The target was an Lrp/AsnC family transcriptional regulator from Acinetobacter.

Target sequence: MQSKDLDAFDLKILKLVQNNSKISQEDIGKYVNLSTAAVNRRLKKLHDIGAIESYITVINPNFLSYTITIITTVKVINEQIELLENLRHKFANCKQVQQSYYVTGEWDFVLIILVKSMEEYTELADELFFKDKNISKFQSLIAMKKDKISLLTPIDI

Starting binder sequence: GEELEVVVEEEDDAEEKVSEAIREAKERKRRNPDKPLTLNINLPATRKTRAVAFSLGYGYTMTFKKNPESDRVDIQIIMERDVQ

Predicted structure:
């Protein structure tokens, strides 16, 4: 069942631009059988309604020396909503934290962290976890292989 | 799973004692590779001891449990598969 705001042409356009954001609107039109003008109007609609959030470039972190990926789980002491919101904000604003999730289960947060070295991680863990009086424990899982890292959303046509 | 316990009394001993503990744990894991091994280490709660643990425990799952009533930290290193 399609979204009430998206038709089949919109879904085809989203599939093309998600796979190659540099595809021209003329080429999109050729693939989906729409004029370039119609593609342009649909892309503006998709942006305006928030179906397309942003355009980003995915950089290989190894070229910037971010060779270590750590999955860190965090357990808090006090689950008061204001204190949890403070932690959510702190994690979201930390540049080494690529992703932050407030989760169900035994742990309260799961973080995806990029660092250049374990010395950097030691310093980061001091700032994020040891110095924070609301953190009871944290667990570090070092990614041995990064087999798939993707922001792609499945698109059913 | 098998458990080992180590207490490091002083910060200056951490590198030697943690290194020996990990070496012992790896040897036991090698002899029984199908059985998980947990190494529990109690350390002074300092940046140097944490740096030692992260450096020597690299590649393993590590849990740091803070103890707010002491100047010590509990570290758990879990060896479920044989890594270096």
């Amino acid at each position: 069942m399609q979204s009430k705001d998206l038709d089949a042409f919109d879904l085809k356009i989203l599939k093309l631009v998600q796979n190659n954001s540099k595809i021209s609107q003329e080429d999109i039109g050729k693939y989906v059988n729409l004029s370039t003008a119609a593609v342009n109007r649909r892309l503006k609609k998709l942006h305006d309604i928030g179906a397309i959030e942003s355009y980003i470039t995915v950089i290989n972190p190894n070229f910037l020396s971010y060779t270590i990926t750590i999955i860190t789980t965090v357990k808090v002491i006090n689950e008061q909503i204001e204190l949890l919101e403070n932690l959510r904000h702190k994690f979201a604003n930390c540049k080494q934290v690529q992703q932050s999730y407030y989760v169900t289960g035994e742990w309260d947060f799961v973080l995806i962290i990029l660092v250049k070295s374990m010395e950097e991680y030691t310093e980061l863990a001091d700032e994020l976890f040891f110095k924070d009086k609301n953190i009871s424990k944290f667990q570090s899982l070092i990614a041995m292989k990064k087999d798939k890292i993707s922001l792609l959303t499945p698109i059913d046509i | 799973g098998e458990e080992l316990e180590v207490v490091v009394e002083e910060e200056d001993d951490a590198e030697e004692k943690v290194s020996e503990a990990i070496r012992e744990a790896k040897e036991r894991k090698r002899r029984n590779p199908d059985k998980p091994l947990t190494l529990n280490i109690n350390l002074p709660a300092t940046r140097k001891t944490r740096a030692v643990a992260f450096s020597l425990g690299y590649g393993y799952t590590m849990t740091f449990k803070k103890n707010p009533e002491s100047d010590r930290v509990d570290i758990q290193i879990i060896m479920e598969r044989d890594v270096q």

All structures and binding effects described here were predicted by computation, and none was measured in an experiment.

The R47K+F54L mutant showed about the same predicted binding as the starting design. On the binder's second helix, R47 had formed a salt bridge with the target's D126, whereas lysine paired with the target's E123 and still lay against D126. The smaller leucine at binder position 54 kept target residues Y121 and T122 but no longer reached M118 or F138. The edits may have been neutral or may have offset each other. The starting sequence remained the working design.

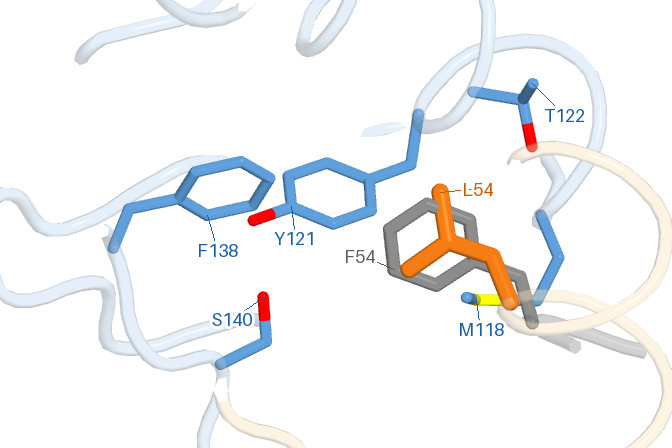
F54L beside target residues M118, Y121, T122 and F138, with the old side chain in gray, the new one in orange and the target's residues in blue. Throughout, dashed lines are the polar contacts of just the one model drawn; some don't hold up in repeat predictions, and the text doesn't count them.

Engineering in A45M+R50L+F54L+K66M gave the target a tighter predicted partner. In a binder loop, M45 reached the target's F130, where alanine had made no steady contact. On the second helix, L50 gave up a salt bridge with the target's D126 and nestled against its T122, A125, D126 and F130. On the binder's third strand, M66 traded lysine's hydrogen bonds to the target backbone for packing against target residues F129, F130, I135, K137 and F138, while keeping its main-chain bond to S136. Burying the nonpolar patch around F130 plausibly helped, though no single edit could be credited. This mutant became the working design.

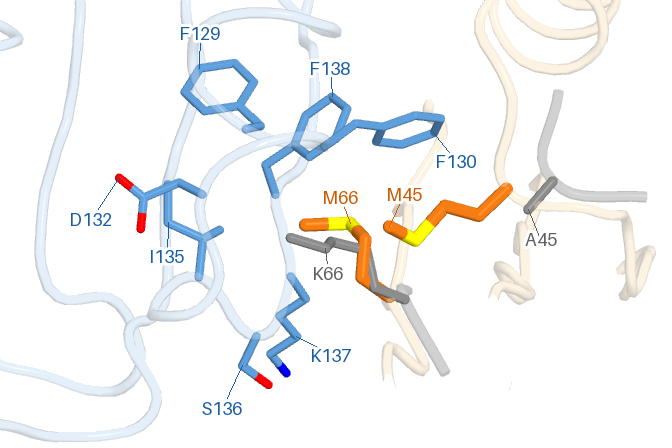
K66M and A45M with target residues F129, F130, I135, K137 and F138.

With L50Q+T63K+F64L+M66E installed, the binder was predicted to be far inferior to the working design. It could not be placed reliably on the target, so its new contacts were unknown. Binder residues L50 and M66 had both covered the target's F130, and polar glutamine and charged glutamate would probably be costly to bury there. The edits were dropped.

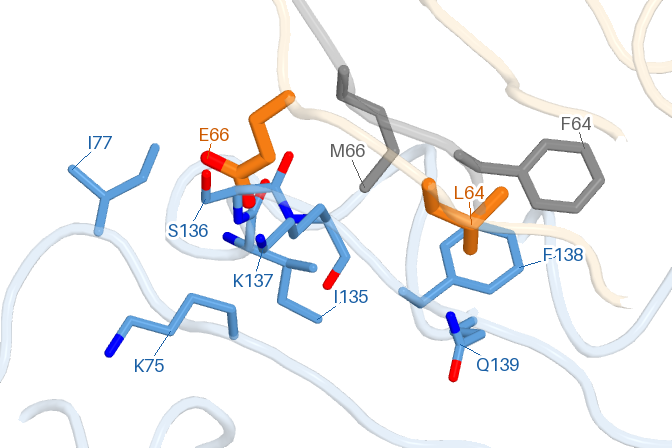
M66E and F64L, laid onto the working design's pose, near target residues I135, S136, K137 and F138.

For T46V+L50F+F64W+M66H, predicted affinity fell steeply, and no dependable binding arrangement emerged. The binder's L50 had fitted against the target helix, and its F64 against the target's F138. Larger rings may have crowded these sites, although the loss of flexible M66 or the loop edit at 46 could also have contributed.

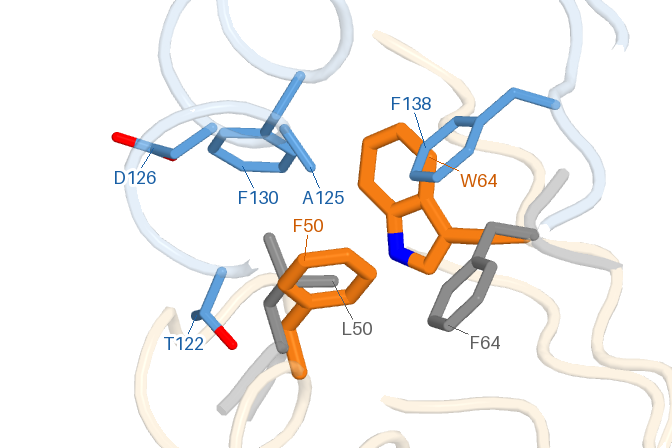
L50F and F64W with target residues T122, A125, D126, F130 and F138.

The A51R+Y58Q+F64A+V73W mutant showed greatly reduced predicted binding, and its placement was uncertain. It removed the rings of binder Y58, which had rested on the target's M118 and I142, and binder F64, which had met the target's F138. It also put bulky side chains where small ones had faced the target's T122 and F130. Either lost packing or crowding could have been responsible.

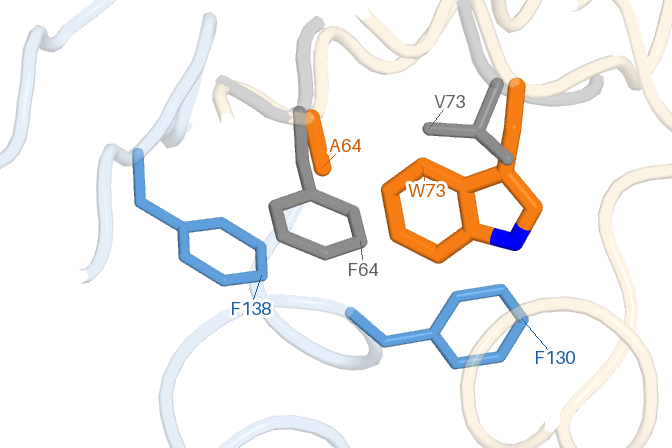
F64A and V73W beside the target's F130 and F138.

Introducing R47A alone made the binder a looser partner in the prediction. Arginine had lain against the target's E123 and D126, forming a salt bridge with the latter, while alanine only grazed T122 and D126. The binder's L54 also lost the target's M118. This acidic stretch of the target helix appeared to favor a long, positive side chain, and the working design kept its arginine.

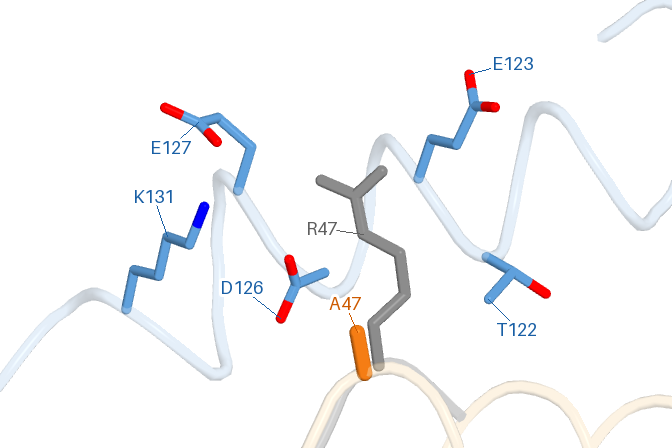
R47A facing target residues T122, E123, D126 and K131.

With R47K installed, the design was predicted to be a superior binder. Lysine moved the salt bridge to the target's E123, stayed against D126, and avoided arginine's close approach to the target's positively charged K131. The binder's T63 also gained packing against the target's Q139. Keeping an attraction while easing a repulsion was a likely explanation, and a reminder that equal charge does not make two residues interchangeable. K47 joined the working design.

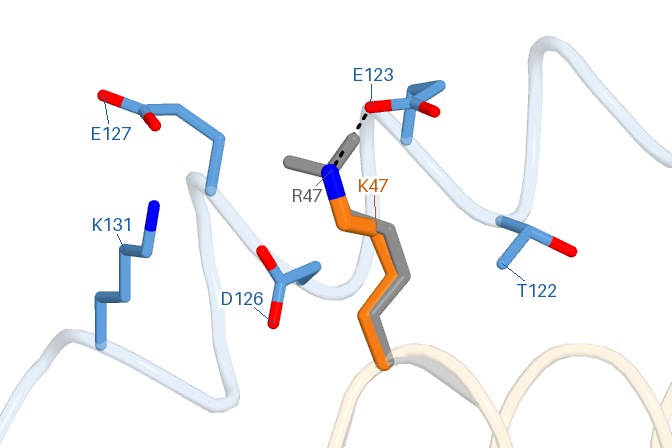
R47K facing target residues E123, D126 and K131.

For V73A, computed affinity fell relative to the new working design. Valine, on the binder's fourth strand, had touched the target's F130, but alanine made no lasting target contact. This single edit suggested that even a small piece of the nonpolar cover around that ring mattered, and valine was retained.

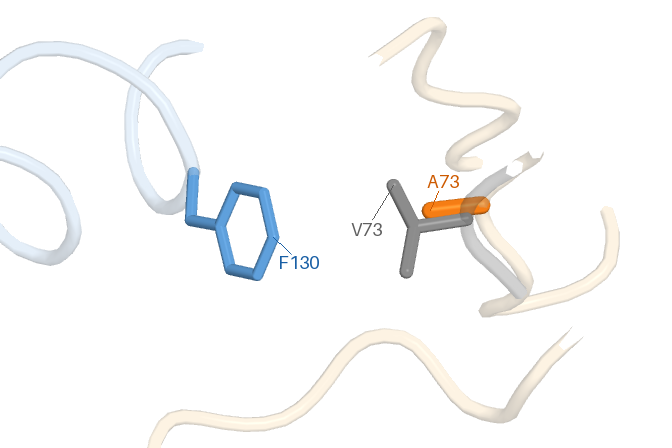
V73A beside the target's F130.

The K29L mutant showed much weaker predicted binding. Position 29 lay on the binder's first helix, where neither lysine nor leucine steadily touched the target. The binder's T63 lost its packing against the target's Q139, but the contacts did not explain so large a drop.

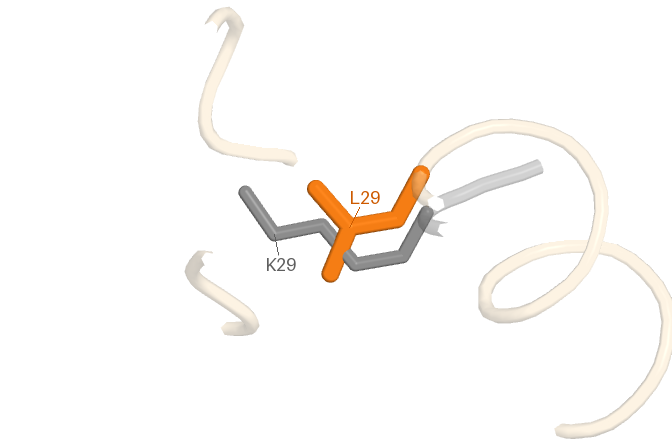
K29L, with no target residue near enough to be drawn.

Building in Y60L+M62H+T63A+M66P left the target with a far looser predicted partner and no trustworthy complex. The binder's third strand had paired with a target strand, including a main-chain hydrogen bond between M66 and the target's S136. Proline lacks an amide hydrogen and restricts the backbone, so it may have disrupted that pairing. T63A also removed the hydroxyl that had bonded to the target's Q139, and the effects could not be separated.

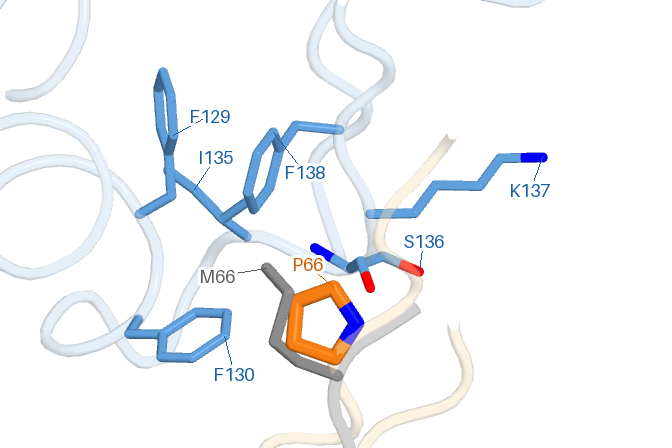
M66P, laid onto the working design's pose, near target residues F129, F130, S136 and F138.

With K65R installed, the design was modelled as a roughly equivalent binder. At this third-strand position both side chains leaned on the target's K137, although arginine brought its positive charge close to that lysine. The contact probably relied on the hydrocarbon stem that both residues offer. The working design kept K65.

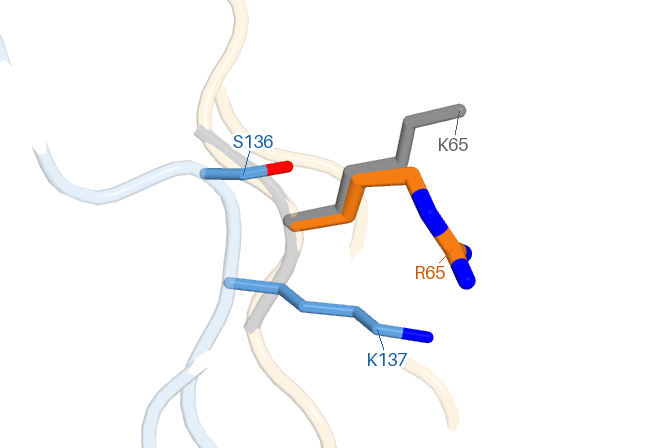
K65R alongside the target's S136 and K137.

For K47V+A51S+L54N+F64Y, expected affinity dropped sharply. Binder V47 still touched the target's D126 but could not form the salt bridge to E123. Binder N54 hydrogen-bonded to the target's T122 and kept M118, yet lost Y121. Binder Y64 added contact with the target's F130, while M66 lost the target's K137. The new contacts apparently did not make up for the lost charge pair and nonpolar packing.

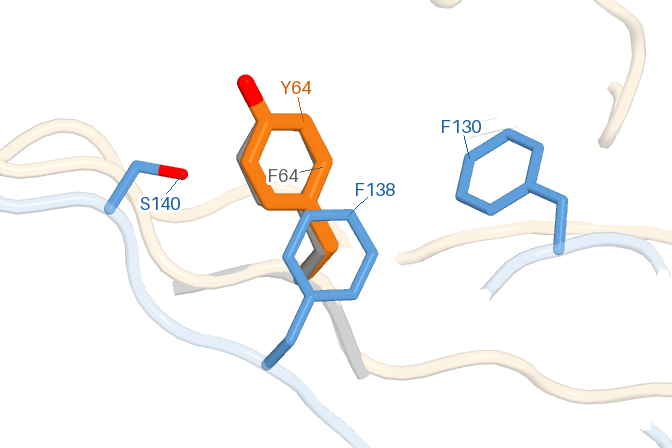
F64Y with target residues F130, F138 and S140.

The L50M+L54F mutant showed far poorer predicted binding, with no reliable pose to inspect. The binder's leucines had sat a helical turn apart, both touching the target's T122. Phenylalanine had been accommodated at 54 in the starting design, so the difficulty may have come from M50, or from fitting the ring among altered neighbors. Simply staying hydrophobic was not enough.

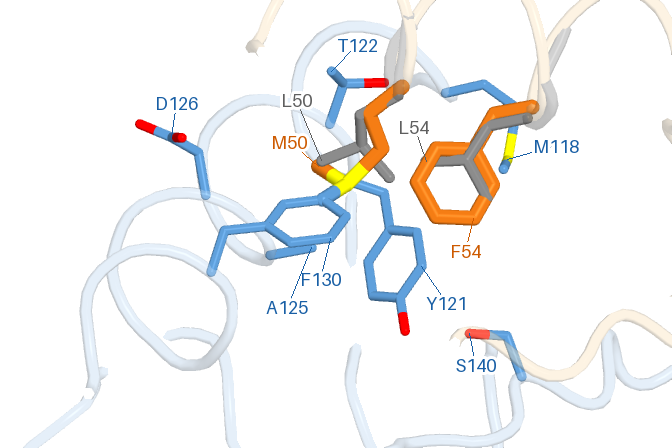
L50M and L54F opposite target residues M118, Y121, T122, D126 and F130.

Putting in L54V alone produced a much looser predicted partner. Valine kept the target's M118 and Y121 but lost T122, and the binder's M66 slipped off the target's K137. Valine is shorter than leucine and branches next to the backbone, which suits helices less well. Both reach and helix stability may therefore have suffered.

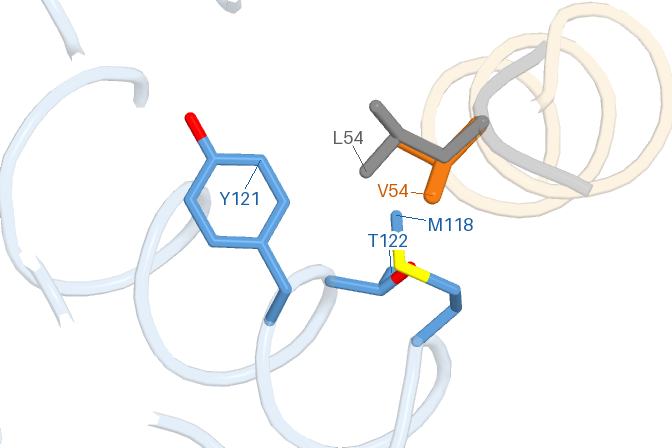
L54V opposite the target's M118, Y121 and T122.

Carrying K47L+L54R+Y60H+V73P, the binder was predicted to be markedly inferior and could not be positioned with confidence. The edits removed the charge that had paired with the target's E123, put a charge where leucine had met the target's M118 and Y121, and placed proline in the binder's fourth strand. Any of these could have done harm.

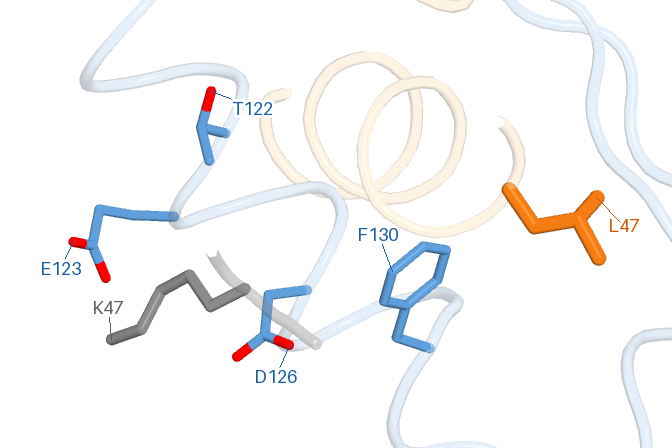
K47L, laid onto the working design's pose, near target residues T122, E123, D126 and F130.

For L50K+M62T+F64M+K65F, modelled affinity fell. The edited binder strand kept its main-chain bonds to the target's S140 and F138 and its packing against F138 and K137. Binder K50 formed a salt bridge with the target's D126 but lost T122 and A125, while binder K47 lost its hold on the target's E123 and D126. The neighboring lysines may have competed for one acidic patch, so that the new bridge came at the expense of the old.

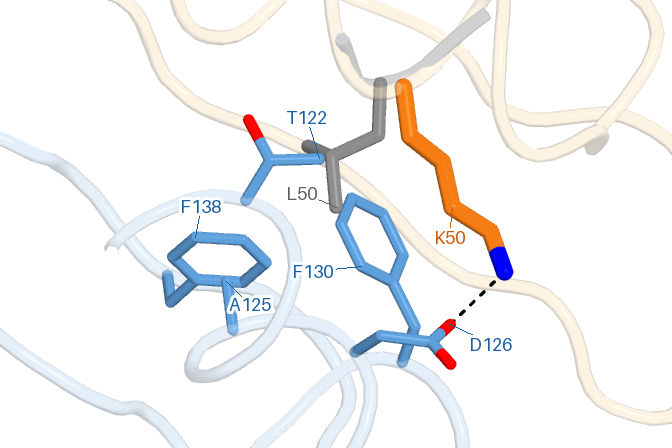
L50K with target residues T122, A125, D126 and F130.

The A51G+M62S mutant showed improved predicted binding. On the binder's second helix, glycine only brushed the target's T122, as alanine had. On the third strand, serine preserved the main-chain bond to the target's S140. The binder's L54 lost the target's M118, so the contacts did not account for the gain. Smaller side chains may have let the surfaces settle together, but neither edit was tested alone. Both entered the working design.

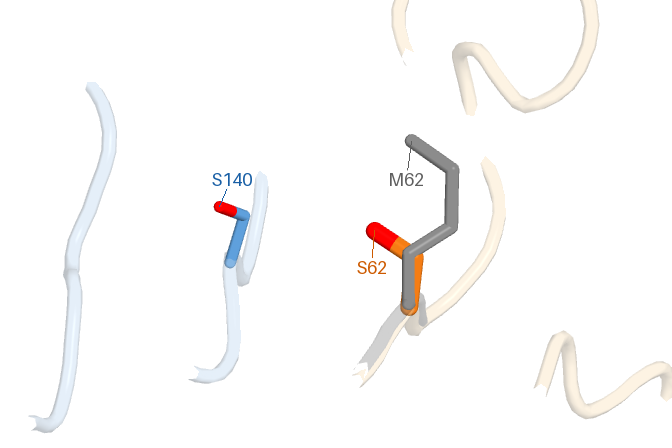
M62S beside the target's S140.

Adding L56K gave the target a looser predicted partner than the updated working design. Neither residue at this second-helix position made steady contact with the target, leaving the result unexplained by the interface. Leucine may have supported the binder's own fold, and it was kept.

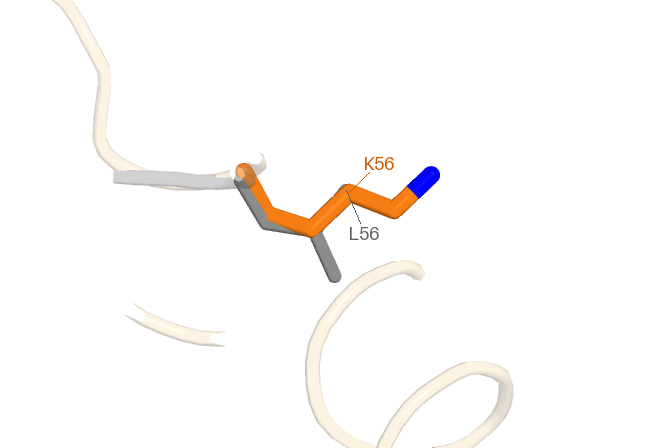
L56K, with no target residue close enough to appear.

The best design overall carried A45M+R47K+R50L+A51G+F54L+M62S+K66M. Its interface was modelled with confidence, and it was predicted to bind far better than the starting design.

Final binder sequence: GEELEVVVEEEDDAEEKVSEAIREAKERKRRNPDKPLTLNINLPMTKKTLGVALSLGYGYTSTFKMNPESDRVDIQIIMERDVQ

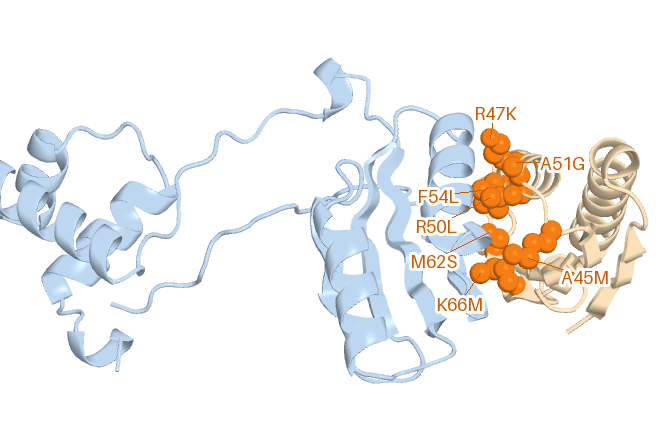
The whole final complex, with the target in pale blue, the binder in pale orange and the side chains that differ from the start as orange spheres.

Taken together, the predictions favored a binder strand whose backbone at positions 62, 64 and 66 paired with the target's S140, F138 and S136, with binder T63 hydrogen-bonding to the target's Q139. They favored nonpolar cover for the target's F130, supplied by binder residues M45, L50, F64, M66 and V73. Along the binder's second helix, they preferred lysine at 47 to pair with the target's E123, and leucines at 50 and 54 to fit the target surface around Y121, T122 and A125. Nearby, the binder's aromatic Y58 covered the target's M118 and I142. Small residues at binder positions 51 and 62 were favored as a pair, and either lysine or arginine served at 65.

The predictions disfavored trimming binder position 47 or 73 to alanine or 54 to valine, as well as K29L and L56K away from the interface. Mutants with strand prolines, polar replacements for the packing residues, or larger rings around the target's F130 also fared poorly, although those changes were only ever tried alongside other edits.